The target is a YxiG family protein from Robertmurraya: MENLNEKLGSLWASVIEKIDFNLMENSIRMNLKLTENGNVEYFEIAFKNVSSYYFLKNNGENRFSFYELEDGDYLELTSIDYFENGIGEISMNSSYEWTKEYYSSANFVIEIWSSLLLIEADIFELNKKTYTHLMKF

The starting binder is a nanobody, numbered sequentially like the target: DVQLVESGGGVVQPGGSLRLSCVASGYSVSIASSGWYRQAPGKEREKVAHIRLAGVANYADSAKGRFTISRDESKNTVYLQMNSLRPEDTAAYYCRAFFVLTVNVYWGQGTLVTVSS

Here is the predicted structure of the unmutated complex.
């Protein structure tokens, strides 16, 4: 039986057709379309029991240098990796006192072409298959 | 400064082999995902192979069973071993890296592969 990281390889370079962040249900869902050699395959994935996530967009040299959208622009899910022990502690380097007690991690690292999405989730679903107890850290 | 330099392209006969190298400087290949893309004349750039941050490799259908992507941390290099080459593999091959810590993408300048009898 393939491990989760082997299975995640089937999603490589798919187009994200829809992404839904549901804060009330603590879930992140994506509809994916993979086209290769004229064949089209669809995937539905979900992250559930999401405790934190971070999205960082690559805007080049200036964080606020946004591009105008062009016809044919799309979001690619270039890769997704699972780290059963997480990627380590994510903390804030800030002069504000309240930030010193904040800690989170991530067990999913998602490359969206040139952007990064980090997710801390205990449950992952790929179509009809559910993976549970994914936060082992 | 970050740079990616591809090498190893050339002219081979059908059925031959080549190993492409992508030497990275300015970052460690161990903290990046890396991939190979190719573009034939008159065609759009297409994926070939990818090695993810966790070290798992993915291959395009056209490459499965013939090509192997790997990385060598001691030489800071990503390789593409191409076996059983076909004329349709003729293209410019580009190395791409996604450096997670800075959320940046880097491309090499490409290396030419020609497969002809």
């Amino acid at each position: 039986m393939e491990n989760l990281n082997e299975k995640l390889g089937s999603l490589w370079a798919s187009v994200i057709e829809k992404i839904d962040f549901n804060l009330m249900e603590n879930s992140i869902r994506m509809n994916l379309k993979l086209t290769e050699n004229g064949n089209v395959e669809y995937f539905e994935i979900a992250f559930k029991n999401v405790s934190s996530y971070y999205f960082l967009k690559n805007n080049g040299e200036n964080r606020f240098s946004f591009y105008e959208l062009e016809d044919g622009d799309y979001l690619e899910l270039t890769s997704i990796d699972y780290f059963e022990n997480g990627i380590g502690e994510i903390s804030m380097n800030s002069s504000y006192e309240w930030t010193k007690e904040y800690y989170s991690s991530a067990n999913f690292v998602i490359e969206i072409w040139s952007s990064l999405l980090l997710i801390e989730a205990d449950i992952f679903e790929l179509n009809k298959k559910t993976y549970t107890h994914l936060m082992k850290f | 400064d970050v740079q990616l330099v591809e090498s190893g392209g050339g002219v081979v006969q059908p059925g031959g082999s080549l190993r492409l190298s992508c030497v990275a400087s300015g970052y460690s290949v161990s903290i990046a995902s890396s991939g190979w893309y190719r573009q034939a004349p008159g065609k759009e750039r297409e994926k070939v192979a990818h090695i993810r941050l966790a070290g798992v490799a993915n291959y395009a259908d056209s490459a499965k069973g013939r090509f192997t992507i790997s990385r060598d941390e001691s030489k800071n290099t990503v390789y593409l071993q191409m076996n059983s080459l076909r004329p349709e593999d003729t293209a410019a091959y580009y190395c791409r890296a996604f450096f997670v810590l800075t959320v940046n993408v880097y491309w090499g300048q490409g290396t030419l592969v020609t497969v002809s009898s």

All structures and effects on binding are computed estimates, untested by experiment.

Would you expect I31T+R52S+N104D to destabilise the starting complex?

Prediction: No, it is likely stabilised, and this variant becomes the reference for the next trial. In CDR2, R52 gives up its salt bridge to target D81 and its contacts with N5, L8 and S79, while S52 hydrogen-bonds to D81. The smaller residue may let the loop settle, since binder H50 and A54 gain hydrogen bonds to target E111 and D81. Position 31 in CDR1 makes no steady contact, and CDR3 position 104 loses its hydrogen bond to target N58. No single replacement can be credited.

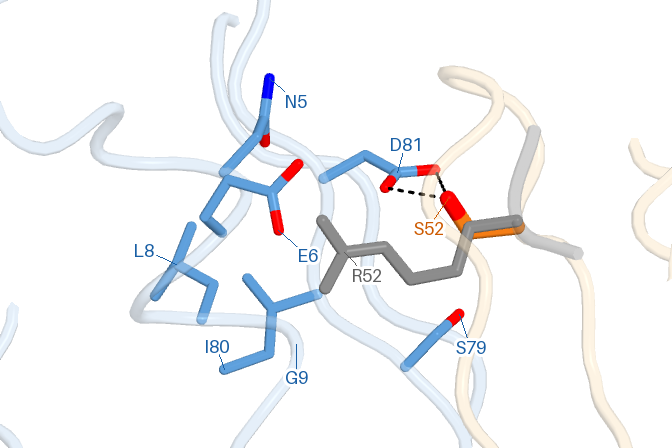
R52S near target N5, S79 and D81, with the old side chain gray, the new one orange and target residues blue. These views use one predicted model apiece and draw its polar contacts as dashes; a bond that most other predictions lack is treated as absent in the text.

Is the H50K+R96N+V105L variant going to bind worse than the reference?

Prediction: Yes, much worse. K50 trades a hydrogen bond for a salt bridge with target E111, and L105 in CDR3 still touches target S114. N96, also in CDR3, loses arginine's salt bridge to E111 and its hold on target W113, which probably outweighs the new ion pair.

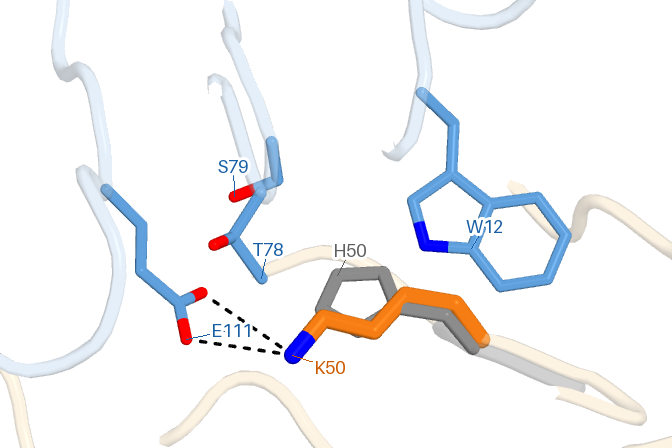
H50K near target W12, T78 and E111.

Does A54M+V56R+N58T, all in CDR2, bind more tightly than the reference?

Prediction: No, far less tightly. R56 gains a salt bridge to target D81, but the binder shifts, and its backbone at 53 and 54 stops hydrogen-bonding to that residue. T58 also loses a hydrogen bond to target G9. The longer side chains may push the loop out of place.

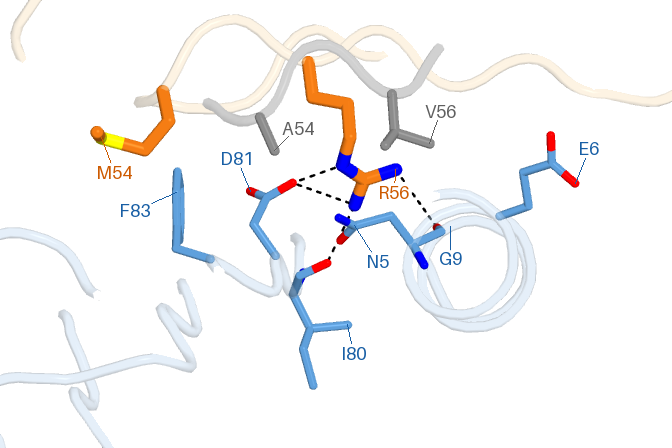
V56R and A54M near target N5, D81 and F83.

Imagine the reference with only A54R+R96F changed. How would its affinity compare?

Prediction: Much lower, with no reliable placement on the target. Arginine may not fit where A54 nestles against target D81 and F83, and phenylalanine cannot supply R96's salt bridge to target E111.

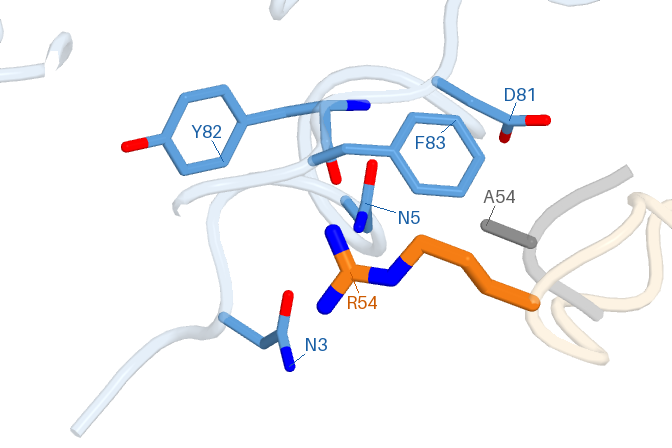
A54R laid onto the earlier pose, near target D81 and F83.

Would you expect S33M+S52N+V100A to destabilise the complex?

Prediction: Yes, severely, leaving the binding arrangement uncertain. In the reference, S33 in CDR1 and S52 hydrogen-bond to target E111 and D81, while V100 in CDR3 rests against target L116. Enlarging both serines may crowd those acids, and alanine offers less hydrophobic surface.

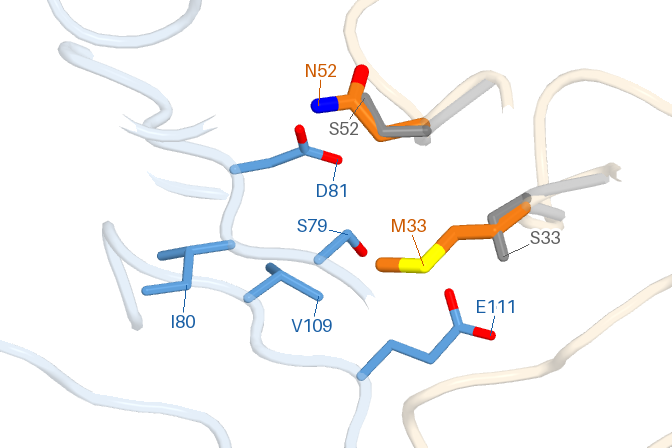
S33M and S52N laid onto the earlier pose, near target D81 and E111.

Will the A32S+N58V variant bind the target worse?

Prediction: No, better, and it becomes the reference. Position 32 in CDR1 has no steady contact either way. Binder V58 loses asparagine's hydrogen bond but still lies against target G9 and W12, a surface that plausibly suits a nonpolar residue. Binder K47 and D104 also recover a salt bridge to target E36 and a hydrogen bond to target N58, respectively.

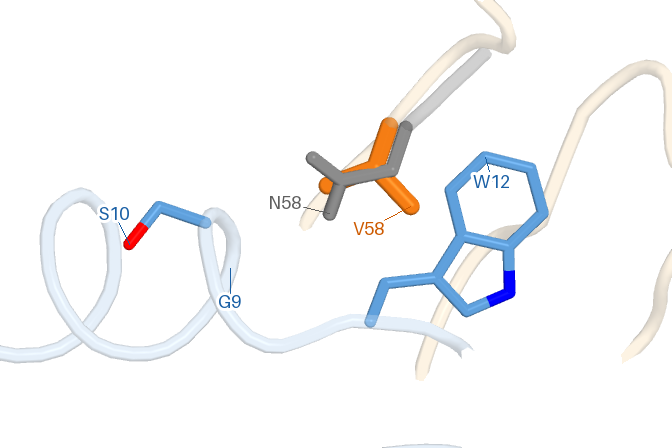
N58V near target G9 and W12.

Does S52E+A54L bind more tightly than the reference?

Prediction: No, far less tightly. E52 puts a negative charge beside target D81, where serine made a hydrogen bond. L54 still touches target F83, but the binder backbone at 53 and 54 lets go of D81. Repulsion and crowding are both plausible causes.

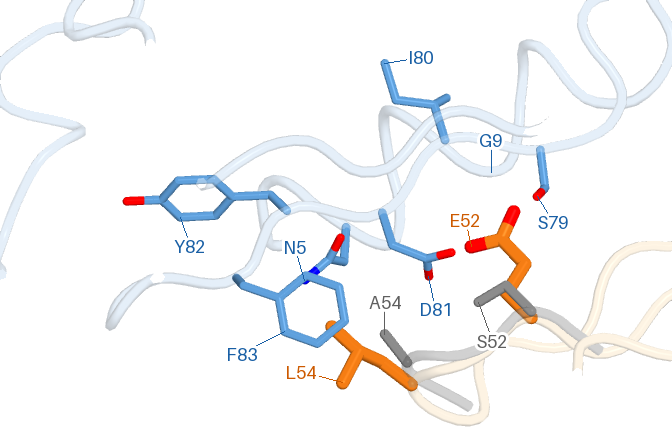
A54L and S52E near target S79, D81 and F83.

Suppose the reference carries H50Q+F98I. How would its affinity compare?

Prediction: Lower. Q50 hydrogen-bonds to the backbone of target T78 instead of to E111. In CDR3, F98 spans target E111, S114, S115 and L116, whereas I98 meets only W113 and S114 in a shifted complex. The broad ring may help seat the binder.

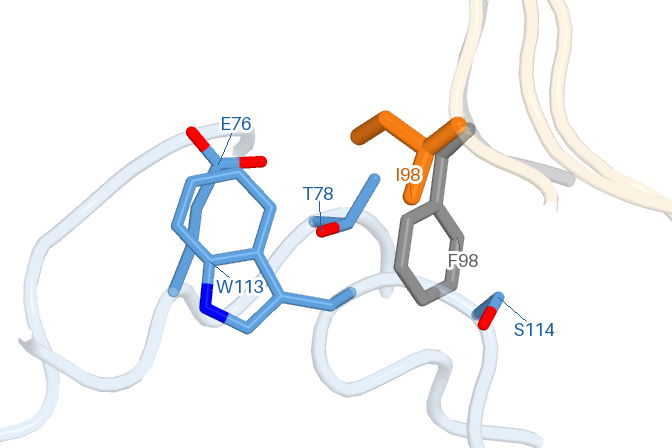
F98I near target W113 and S114, with the old binder laid onto the new pose.

Is S52T+V103D likely to destabilise the complex?

Prediction: Yes, greatly. T52 keeps the hydrogen bond to target D81, but the binder shifts. In CDR3, V103 sits among target L56, N58, S115 and L116 and makes a backbone hydrogen bond to N58. D103 keeps none of this, probably because a charge is poorly suited to lying between leucines.

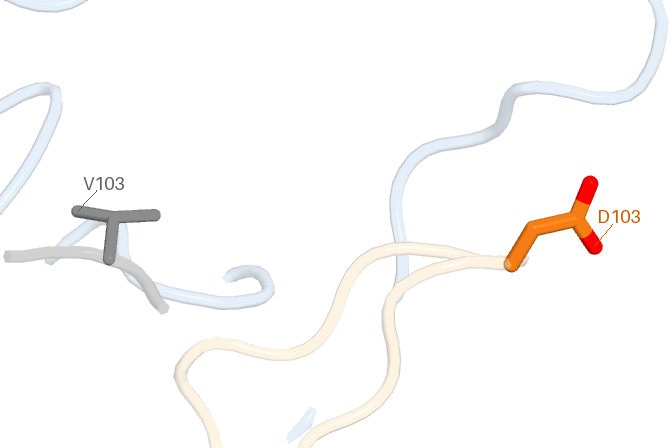
V103D, with the old binder laid onto the new pose and no target residue close enough to draw.

Is the V58N+D104G variant going to bind worse?

Prediction: Yes, worse. The restored asparagine still touches target G9 and W12, while G104 loses aspartate's hydrogen bond to target N58. Glycine may also loosen CDR3. The result fits a preference for valine at binder position 58 without isolating it.

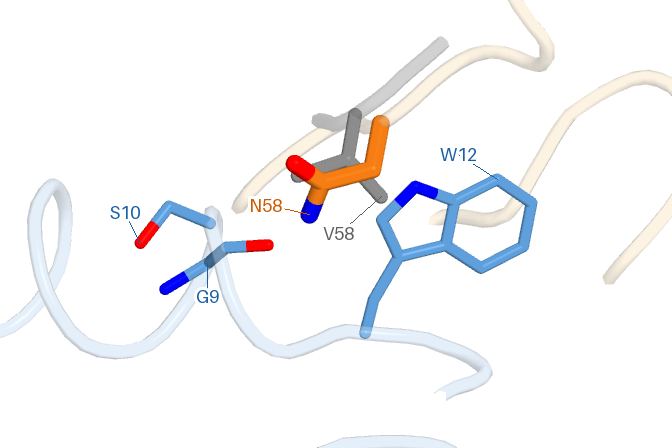
V58N near target G9 and W12.

Does S52A+V103T bind more tightly than the reference?

Prediction: No, much less tightly. A52 lacks the hydroxyl that bonded to target D81. T103 keeps the backbone bond to target N58 and touches L56 and L116, but loses S115. Although the shapes change little, both sites probably suffer from the change in polarity.

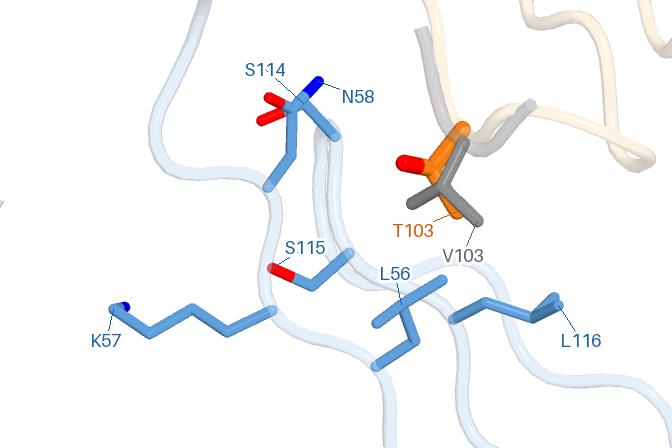
V103T near target L56, N58 and L116.

Picture the reference with R96W+V100F+V105S. How would its affinity compare?

Prediction: Lower. F100 reaches beyond target L116 to the hydrophobic I87, I90, V109 and L118. However, W96 touches only target T78, giving up E111 and W113, and S105 merely grazes target S114. The extra packing may offset some of these losses.

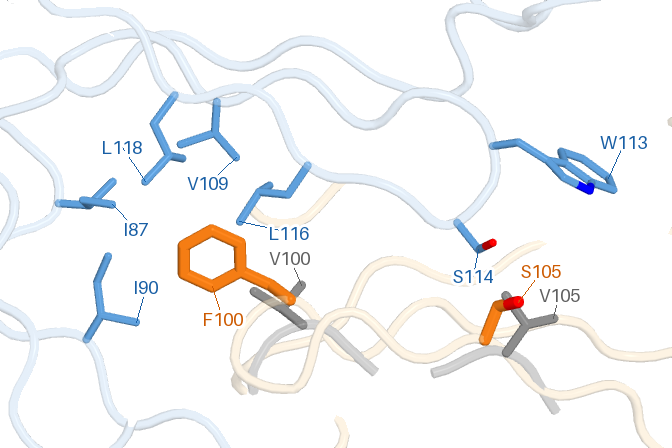
V100F and V105S near target I87, I90, S114 and L116.

Would you expect R96S+F98I to destabilise the complex?

Prediction: Yes, strongly. S96 loses arginine's contacts with target E111 and W113, and I98 lies against target T78, W113 and S114, away from L116. The binder shifts, and its L53 leaves target D81 and F83, suggesting that these CDR3 residues also help position CDR2.

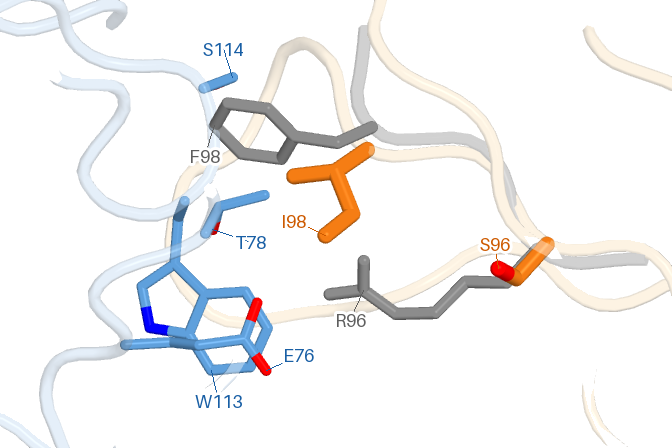
F98I and R96S near target T78, W113 and S114, with the old binder laid onto the new pose.

Will the Y59H+F99D variant bind the target worse?

Prediction: No, better, and it becomes the reference. Position 59 in CDR2 only brushes target W12 before and after, and position 99 in CDR3 has no steady contact. Binder A60 newly touches W12, but the contacts do little to explain the gain.

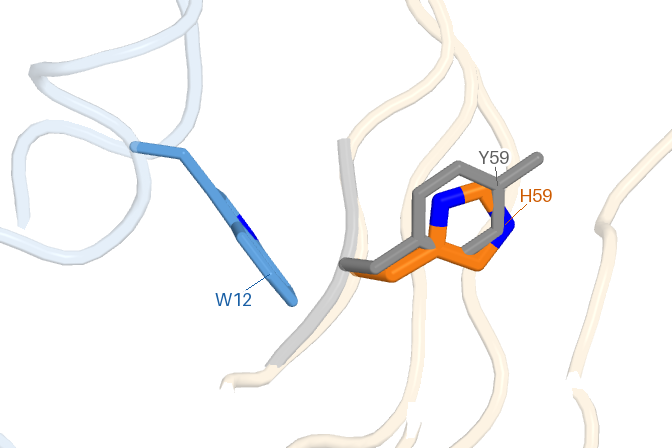
Y59H near target W12.

Does L53H+V103Y bind more tightly than the reference?

Prediction: No, far less tightly. H53 hydrogen-bonds to target E111, abandoning leucine's contacts with D81 and F83. Y103 leaves valine's site by target L56 and L116 for Y67, and the binder shifts. Tyrosine is probably too large for that site.

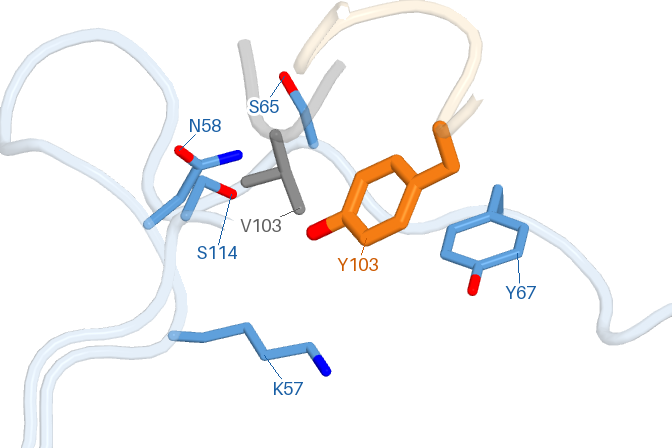
V103Y near target N58 and Y67, with the old binder laid onto the new pose.

Imagine the reference with V58P+V103P. How would its affinity compare?

Prediction: Much lower, and no dependable complex emerges. The valines lie against target G9 and W12, and L56 and L116, respectively. Proline constrains the backbone and lacks an amide hydrogen, so it may distort both loops and break the backbone bond to target N58.

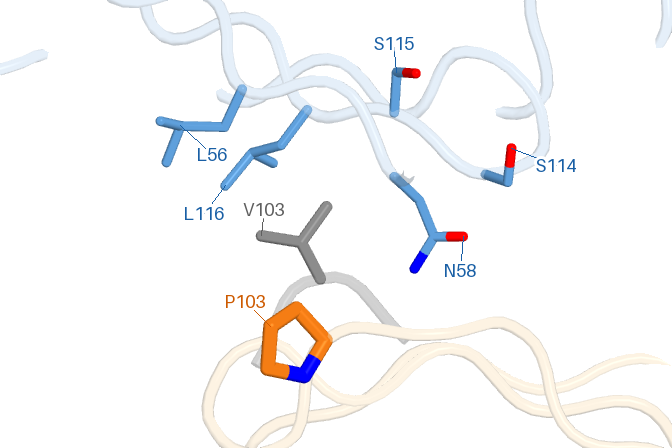
V103P laid onto the earlier pose, near target L56, N58 and L116.

Would you expect S33D+F98Q to destabilise the complex?

Prediction: Yes, severely, and the binder's position is unresolved. Aspartate would bring a like charge to target E111, where serine made a hydrogen bond. Glutamine would remove the ring that covers target S114 through L116.

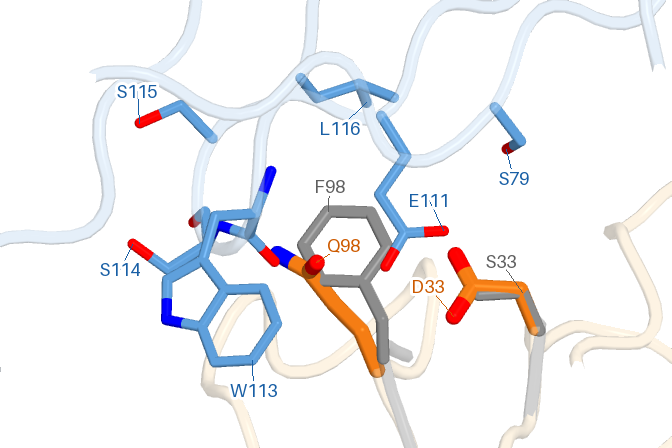
F98Q and S33D laid onto the earlier pose, near target E111, S114 and L116.

The best design overall carries I31T+A32S+R52S+N58V+Y59H+F99D+N104D and is predicted to bind far better than the start, with a confidently modelled interface: DVQLVESGGGVVQPGGSLRLSCVASGYSVSTSSSGWYRQAPGKEREKVAHISLAGVAVHADSAKGRFTISRDESKNTVYLQMNSLRPEDTAAYYCRAFDVLTVDVYWGQGTLVTVSS

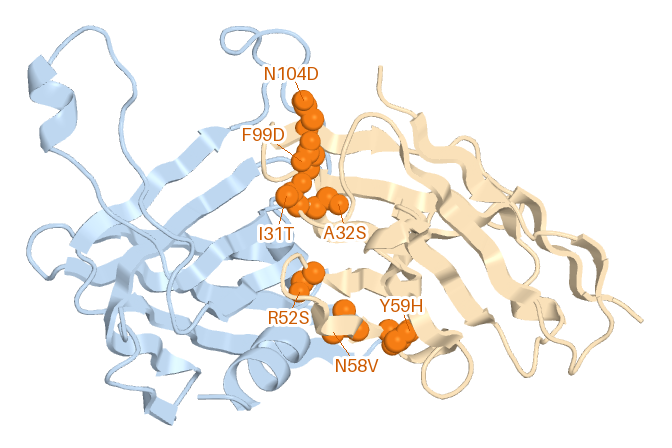
The final complex, with the target pale blue, the binder pale orange and side chains that differ from the start as orange spheres.

Because replacements always come in groups, preferences at single positions are inferences. Around target D81 and F83, the predictions favor a compact CDR2, with serine at 52, leucine at 53 and alanine at 54 sharing hydrogen bonds to the acid through hydroxyl and backbone. At target E111 they favor binder S33, H50 and R96, with the arginine also meeting target W113 alongside framework Y37 and W107.

Nonpolar contacts complete the modelled interface: binder V58 against target G9 and W12, F98 across S114 through L116, V100 on L116, and V103 between L56 and L116. Binder D104 adds a hydrogen bond to target N58. The predictions disfavor acids at 33 or 52, bulk at 54, the loss of R96 or F98, and polar, bulky or proline residues at 103.